Designing an antibody Fv against a MoaD/ThiS family protein

The target is a MoaD/ThiS family protein from Solidesulfovibrio: MSRAVSVRLLAGLARQAASAPPDGRLDLADGETVASLAARCGVDPAAVGTVLVNGRAAGPEVRLAPGDDVVFVPPITGG

The starting antibody Fv is: VH: EVKLVESGGGLVKPGGSLKLSCAASGFTLEEYLISWVRQTPEKRLEWVVSILFDDYKLYLDSVKGRFTVSRDNARNILYLQMTSLRSEDTAMYFCARFYQDIEDGYFIIDVWGAGTSVTVSS VL: DVLMTQTPLSLPVSLGDQASISCRSSQTLDNSDGNLLVDWFLQKPGQSPKLLIYKGSNRESGVPDRFSGSGSGTDFTLKISRVEAEDLGVYYCFQGQQVPYTFGGGTKLEIK

A model of the two together, with the target as the first chain:
């Protein structure tokens, strides 16, 4: 509980993510990054357009902390 | 042609309520980060709220609990329900579309509406 | 919150002058690749804002090459090499990296 993050996979990412937590909570592994969290959820890196960590756009190497709110956004194909 | 048209602005007393609409054409609102941005009488621009896929919403702290963003996907209309209005909410309210930059994964405003005026005054 | 501070507030010019507008952020707005995540808008009189420069130095489609953006870290600059009448209005810098998204206070480019 004290070492968990909230994870939200928007649109089709939830369907792709075979290992996504059903309640949107995941215990942090030691040294967890955006990239490692995505891998643990089964998210294909090519299917992600934006990652928001506490509302900040974040790259794959960004380290996560307990209580972080992580949102994976697929590429927007319009325009 | 991509277009955003706001309506529903007006004069309202402090503590009152107002609902703004933004009709989109040329693209599907549900597929973009769509936002309300306001411009005060002093010409300051202030982001207010955004909505994205799956009704993921982001609010400016000062409007949280008073403003509710929503979307009618069938009609392609964005709404802003404002309650408990204050004089500092007086502004021109713009609907804005954010473009996603894939390289850096952040959002850039690429389309603005013409705006609708809200005045909160006794 | 990321504070965006623009200077000057008002910039009177003659047509044909160079113009330089400064924006400073309270936090670094670059990514790990060194790209600057600052955008610039122009709001002409009676109009809504329009995207001019994105990611520090990239001109939006249709924006003349007399507009250029540059910067590093927390300091960003918009330059106009030769001001034309169509360039008059209020310029805003903007960061869309960190919620709440924030604008600079604006710089009014006007004829002296």
């Amino acid at each position: 509980m004290s070492r968990a993050v909230s994870v939200r996979l928007l649109a089709g990412l939830a369907r792709q993510a075979a290992s996504a937590p059903p309640d949107g909570r995941l215990d942090l592994a030691d040294g967890e990054t955006v990239a490692s969290l995505a891998a643990r959820c089964g998210v294909d890196p090519a299917a992600v357009g934006t990652v928001l960590v506490n509302g900040r756009a974040a790259g794959p190497e960004v380290r996560l902390a307990p209580g972080d709110d992580v949102v994976f956004v697929p590429p927007i194909t319009g325009g | 042609e991509v277009k955003l048209v706001e309506s529903g602005g007006g004069l309202v007393k402090p503590g009152g309520s107002l609902k703004l609409s933004c009709a989109a054409s040329g693209f599907t609102l549900e597929e973009y980060l769509i936002s309300w941005v306001r411009q005060t009488p002093e010409k300051r621009l202030e982001w207010v709220v955004s909505i994205l896929f799956d009704d993921y919403k982001l609010y400016l702290d000062s409007v949280k609990g008073r403003f509710t963003v929503s979307r009618d996907n069938a009609r392609n209309i964005l709404y802003l329900q404002m309650t408990s209005l204050r004089s500092e909410d007086t502004a021109m309210y713009f609907c804005a579309r954010f473009y996603q930059d894939i390289e850096d994964g952040y959002f850039i405003i690429d389309v603005w509406g013409a705006g609708t005026s809200v005045t909160v005054s006794s | 919150d990321v504070l965006m501070t623009q200077t000057p507030l008002s910039l009177p010019v003659s047509l044909g002058d160079q113009a330089s507008i400064s924006c400073r952020s309270s936090q670094t707005l670059d990514n790990s690749d060194g790209n600057l995540l600052v955008d610039w808008f122009l709001q002409k009189p009676g109009q809504s804002p329009k995207l001019l420069i994105y990611k520090g130095s990239n001109r939006e489609s249709g924006v003349p090459d007399r507009f250029s953006g540059s910067g590093s870290g927390t300091d960003f600059t918009l330059k106009i090499s030769r001001v034309e009448a169509e360039d008059l209005g209020v310029y805003y810098c903007f960061q869309g990296q960190q919620v709440p998204y924030t604008f600079g206070g604006g710089t009014k480019l006007e004829i002296k």

Nothing here is measured in a lab: every structure, and every effect on binding, is a computed prediction.

The first mutant is H:Ile102→Gln/L:Gln98→Tyr (H: and L: mark the heavy and light chains, each numbered sequentially, and target residues have no prefix). H:Ile102 rests on Pro75, and L:Gln98 on Arg56. The pair is predicted to be deleterious, so the starting design remains the current lead. The mutant cannot be placed reliably, but a polar glutamine may suit the proline ring less well than isoleucine does.

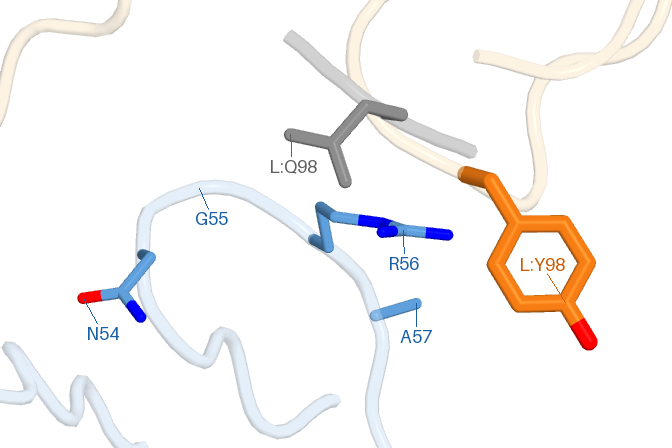
L:Gln98→Tyr beside Asn54, Gly55, Arg56 and Ala57, with the old side chain in gray, the new one in orange and target residues in blue. Only one of the repeated predictions is pictured each time, with dashes for its possible hydrogen bonds; the text counts only contacts that most of the models share.

H:Tyr32→Arg/H:Phe107→Val replaces aromatic rings that lie against Ile76 and Thr50, respectively. This is predicted to destabilize the complex. The binding geometry is uncertain, though neither replacement offers a ring's broad nonpolar face.

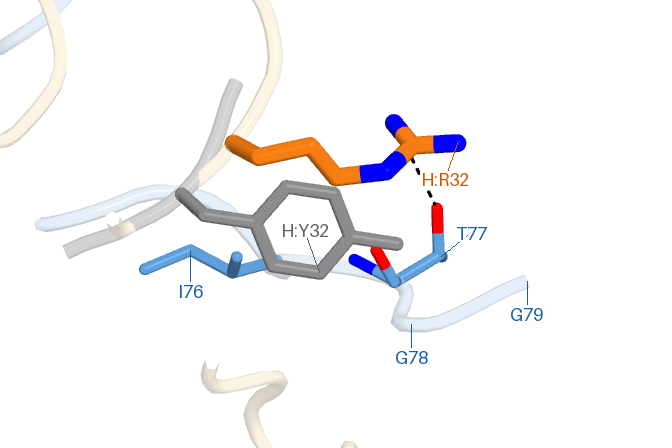
H:Tyr32→Arg near the target's Ile76, Thr77, Gly78 and Gly79.

In H:Leu52→Trp/H:Phe107→Arg, the original leucine touches Leu10 and Val73, and the phenylalanine touches Thr50. The predicted effect is strongly deleterious. No dependable structure emerges; tryptophan may crowd the hydrophobic patch, or arginine's charge may be costly to bury.

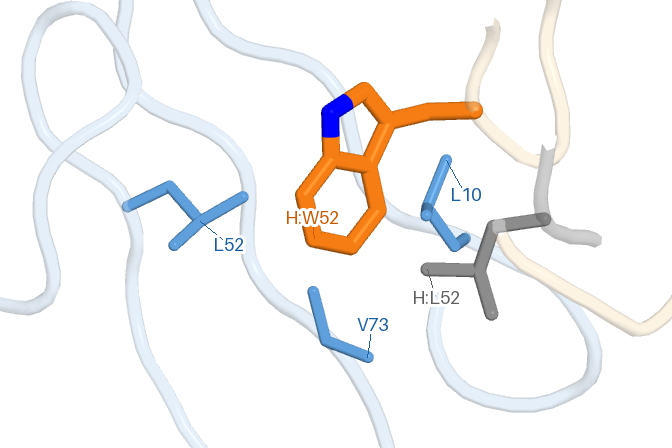
H:Leu52→Trp with the target's Leu10, Leu52 and Val73.

L:Gln97→Arg changes a residue that leans on Arg56 and shares a backbone hydrogen bond with Ala57. It is predicted to be neutral and is not kept. The new arginine brings a positive charge close to that of Arg56, but the backbone bond survives, which may explain the tolerance.

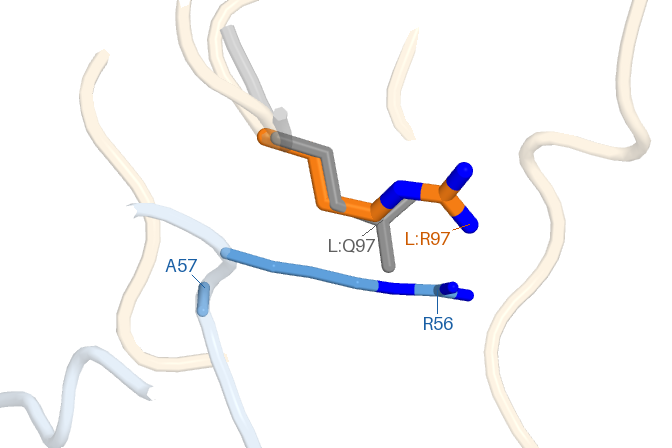
L:Gln97→Arg beside the target's Arg56 and Ala57.

Next is H:Asp54→Phe. The aspartate hydrogen-bonds to the backbone of Ala11, while its own backbone bonds to Arg8. This substitution is predicted to destabilize the complex severely. Its contacts cannot be modelled with confidence, but a phenyl ring cannot replace a carboxylate's hydrogen bond and may also be too bulky.

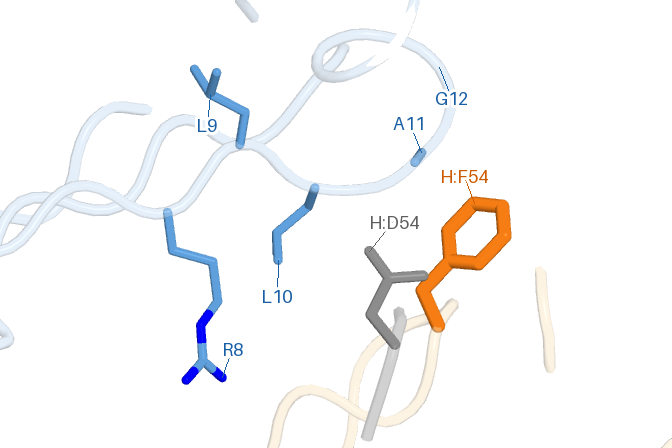
H:Asp54→Phe along the target stretch from Arg8 to Gly12.

H:Asp54→Asn/H:Ile102→Pro alters the same partner of Arg8 and Ala11, along with the isoleucine on Pro75. Together they are predicted to be highly deleterious, and the Fv's placement is unclear. Asparagine is a weaker hydrogen-bond acceptor than aspartate and proline could distort CDR-H3, so either might be responsible.

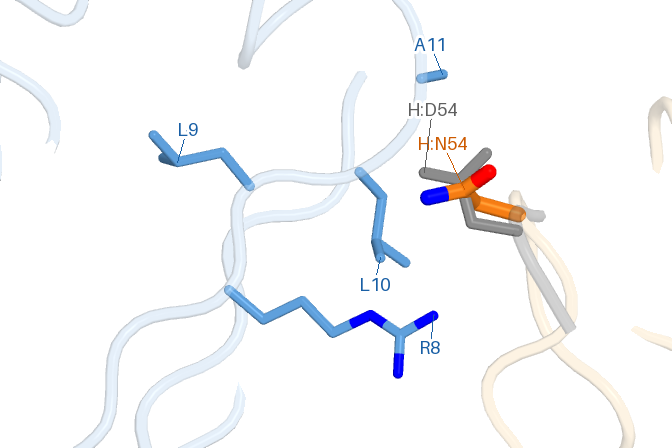
H:Asp54→Asn, overlaid on the earlier design's pose, with the target's Arg8, Leu9, Leu10 and Ala11.

H:Tyr32→Phe/H:Phe107→Tyr removes a hydroxyl from the ring on Ile76 and adds one to the ring on Thr50. The prediction is a less stable complex. Without a trustworthy structure the cause stays open, but simply keeping both positions aromatic appears insufficient.

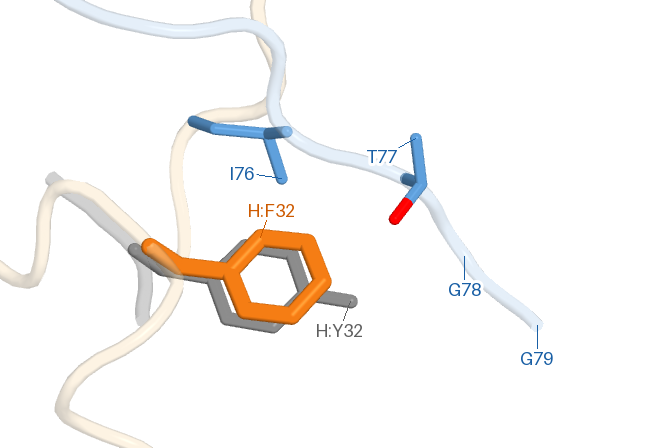
H:Tyr32→Phe near the target stretch from Ile76 to Gly79.

In H:Tyr106→Trp/L:Gln97→Pro, the tyrosine only grazes Thr50 and Ala57, while the glutamine contacts Arg56 and bonds to Ala57. This mutant is predicted to be deleterious. Tryptophan brushes just Ala57, and proline keeps the backbone bond but no longer lies against Arg56. That lost packing could account for part of the cost.

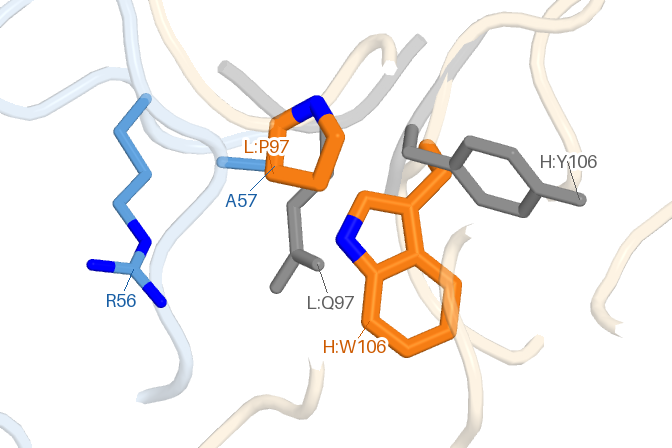
L:Gln97→Pro and H:Tyr106→Trp with the target's Arg56 and Ala57.

H:Tyr56→Ile/H:Gly105→Val replaces a ring spanning Arg8, Leu10 and Val71, and a glycine whose backbone bonds to Thr50. A large destabilization is predicted, with no reliable view of the new contacts. Isoleucine may not cover the same surface, and valine may not fit where glycine approaches the target.

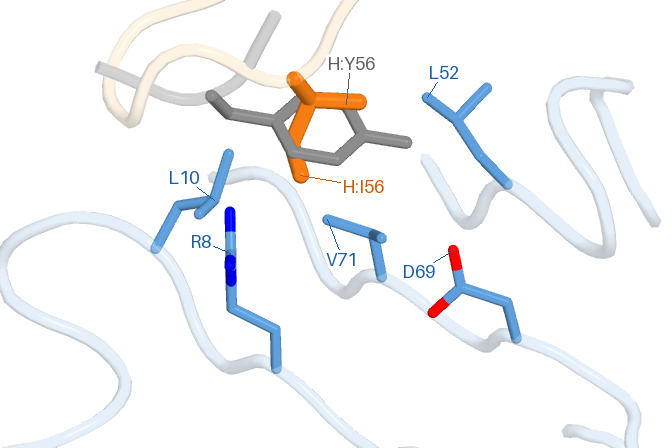
H:Tyr56→Ile among the target's Arg8, Leu10, Leu52, Asp69 and Val71.

H:Asp54→Glu/L:Val99→Thr lengthens the acid that bonds to Arg8 and Ala11, and changes a valine that both touches Gly55 and pairs with its backbone. The combination is predicted to be deleterious. Glutamate finds no lasting contact, its neighbor H:Phe53 loses Val73, and threonine keeps only the backbone bond. Negative charge alone seems insufficient at H:54, where reach probably matters too.

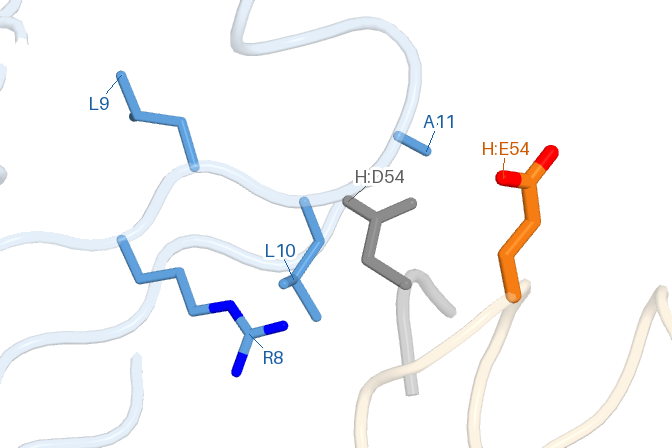
H:Asp54→Glu beside the target's Arg8, Leu9, Leu10 and Ala11.

H:Leu33→Val/L:Gln97→Leu involves a leucine that skims Ile76 and the glutamine at Arg56 and Ala57. It is predicted to be strongly beneficial and becomes the current lead. H:Val33 still only skims Ile76, while L:Leu97 keeps the backbone bond and packs against both Arg56 and Ala57. Elsewhere, H:Asp54 gains contact with Leu10 and loses its bond to Arg8. Leucine plausibly suits the alanine methyl and arginine's hydrocarbon stem, although neither substitution is tested alone.

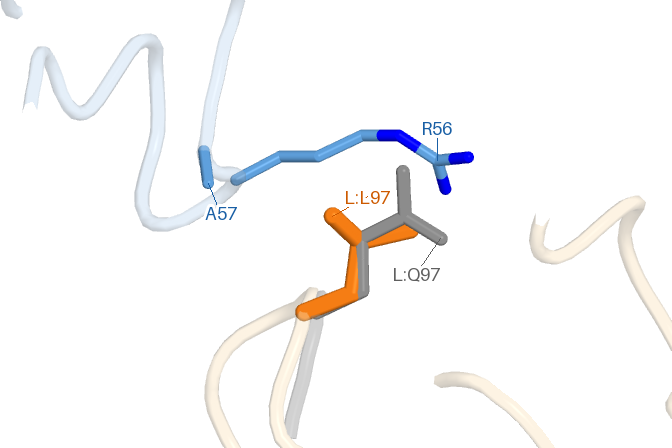
L:Gln97→Leu beside the target's Arg56 and Ala57.

On that background, L:Val99→Ala trims the residue that touches and bonds to Gly55. The change is predicted to stabilize the complex and joins the current lead. The backbone bond persists, while packing on Gly55 drops away in this model, as does that of H:Ile102 on Pro75. These contacts do not explain the gain.

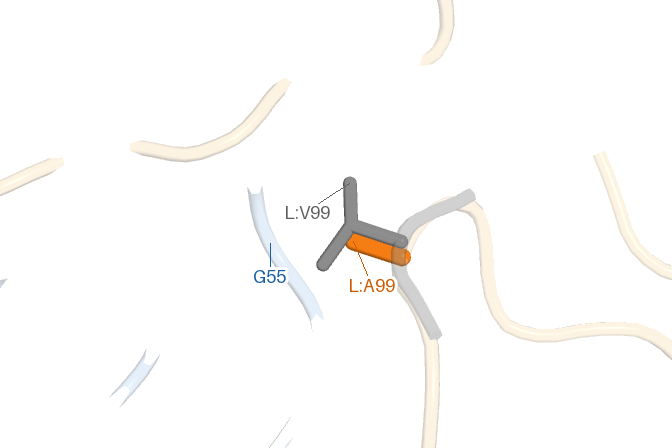
L:Val99→Ala next to the target's Gly55.

H:Phe98→His swaps a ring that has only marginal contact with Ile76. It is predicted to be deleterious. Histidine's contact is just as faint, and H:Ile102 returns to Pro75, so the interface offers no clear reason. The more polar ring may support CDR-H3 less well.

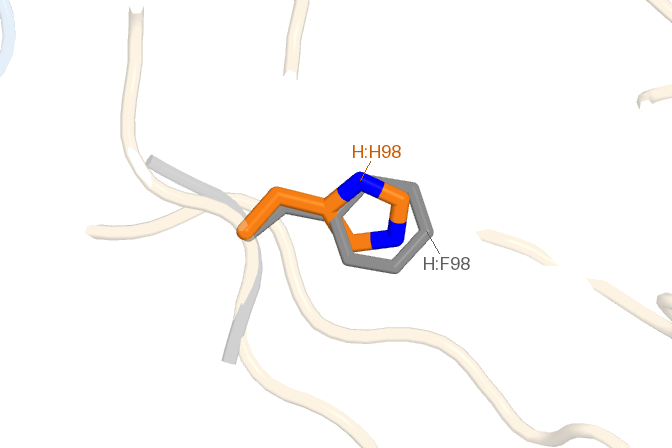
H:Phe98→His, with no target residue close enough to be drawn.

H:Glu31→Asp/H:Phe98→His combines that swap near Ile76 with shortening a glutamate that brushes Ile76 and Thr77. Relative to the current lead, the pair is predicted to destabilize the complex. Both new residues graze only Ile76, and H:Ile102 again meets Pro75. Given its effect alone, histidine is the likelier cause.

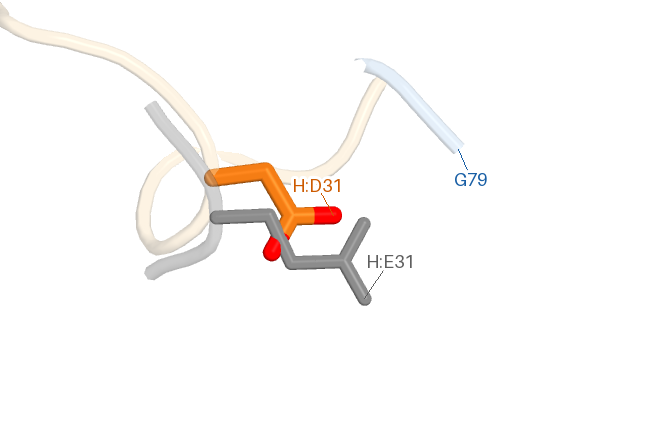
H:Glu31→Asp near the target's Gly79.

H:Glu31→Asp/L:Asp33→Asn shortens the same glutamate by Ile76 and Thr77, and neutralizes an aspartate with no persistent target contact. This mutant is predicted to be beneficial, and both substitutions enter the current lead. Their own contacts are essentially unchanged, but nearby L:Asn31 now rests on Ala58 and hydrogen-bonds to the backbone of Gly59. Removing a negative charge may let CDR-L1 settle near the target's acidic Glu61, though the credit cannot be assigned to one substitution.

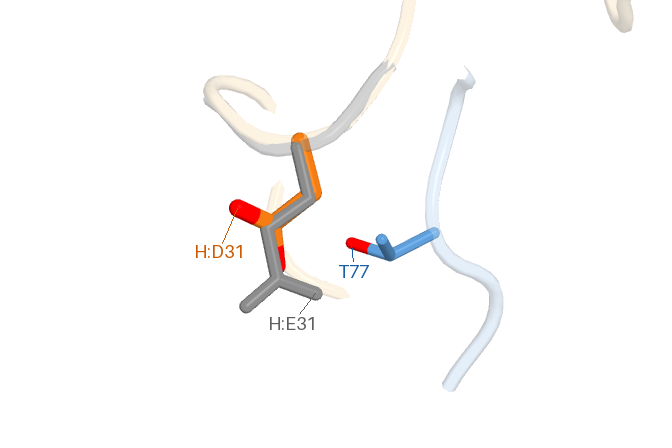
H:Glu31→Asp near the target's Thr77.

In H:Asp54→Ser/H:Phe98→Leu, the aspartate touches Leu10 and bonds to Ala11, and the phenylalanine skims Ile76. The predicted effect is deleterious, so the current lead stands. Neither replacement holds a steady contact. H:Leu52 picks up Val73 and H:Asp55 bonds to Arg8, but H:Tyr32 loses Ile76 and L:Asn31 loses Ala58 and Gly59. Such scattered changes suggest that the whole Fv shifts.

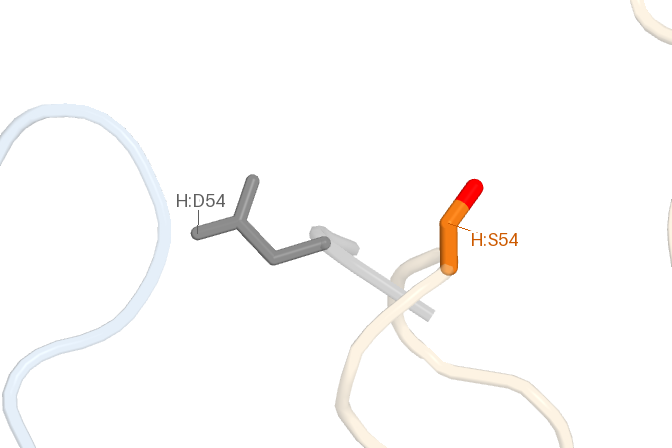
H:Asp54→Ser, with the old binder overlaid on the new pose and no target residue close enough to be drawn.

H:Phe53→Trp/H:Phe107→Gln enlarges a ring nestled among Leu10, Ala11, Val73, Pro74 and Ile76, and exchanges the ring on Thr50 for an amide. The mutant is predicted to destabilize the complex greatly and is not kept. Its modelled position is too uncertain to show new contacts. Tryptophan may be too large for that nonpolar patch, or glutamine may cover Thr50 less well than phenylalanine does.

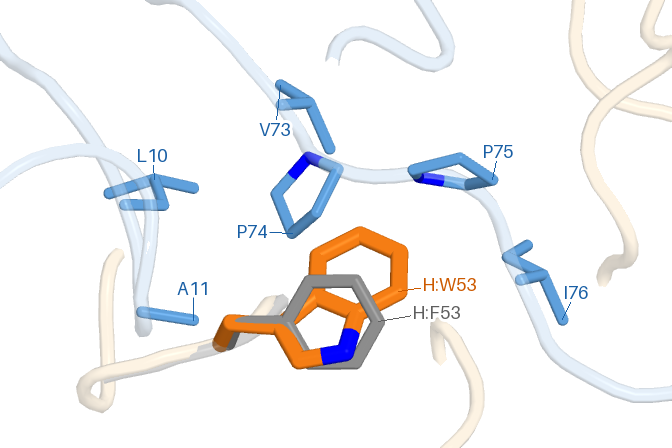
H:Phe53→Trp among the target's Leu10, Ala11, Val73, Pro74, Pro75 and Ile76.

The best design overall carries H:Glu31→Asp/H:Leu33→Val/L:Asp33→Asn/L:Gln97→Leu/L:Val99→Ala. Its interface is modelled confidently, and its complex is predicted to be far more stable than the starting one.

Its sequence is: VH: EVKLVESGGGLVKPGGSLKLSCAASGFTLEDYVISWVRQTPEKRLEWVVSILFDDYKLYLDSVKGRFTVSRDNARNILYLQMTSLRSEDTAMYFCARFYQDIEDGYFIIDVWGAGTSVTVSS VL: DVLMTQTPLSLPVSLGDQASISCRSSQTLDNSNGNLLVDWFLQKPGQSPKLLIYKGSNRESGVPDRFSGSGSGTDFTLKISRVEAEDLGVYYCFQGLQAPYTFGGGTKLEIK

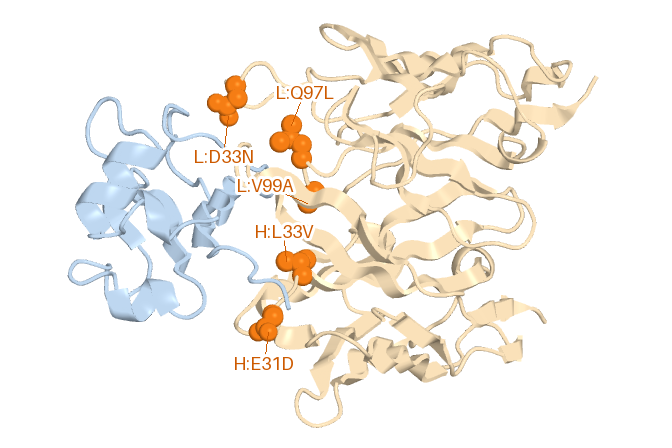
The whole final complex, with the target in pale blue, the binder in pale orange and side chains that differ from the start as orange spheres.

Against this target, the predictions favor a heavy chain that covers nonpolar surface with hydrophobic and aromatic side chains. H:Leu52, H:Phe53 and H:Tyr56 surround Leu10, H:Tyr32 lies on Ile76, and H:Phe107 meets Thr50. Hydrogen bonds complete the fit: the short acid H:Asp54 reaches the backbone of Ala11, H:Gln100 engages Thr50 and the backbones of Pro74 and Ile76, and the backbone of H:Gly105 bonds to Thr50.

In the light chain, they favor CDR-L3 backbone pairing with Gly55 and Ala57, with a small alanine at L:99. The leucine at L:97 and the uncharged asparagine at L:33 also look favorable, though each arrives with a second substitution.

The predictions argue against replacing H:Asp54 or H:Phe98, since every mutant that does so falls behind, including a single substitution at each. Tryptophan at H:52 or H:53 and changes to H:Tyr32, H:Tyr56, H:Ile102, H:Gly105 or H:Phe107 also look unfavorable, but only on the evidence of paired substitutions. The favored approach is to preserve the heavy chain's main contacts and refine the residues around them.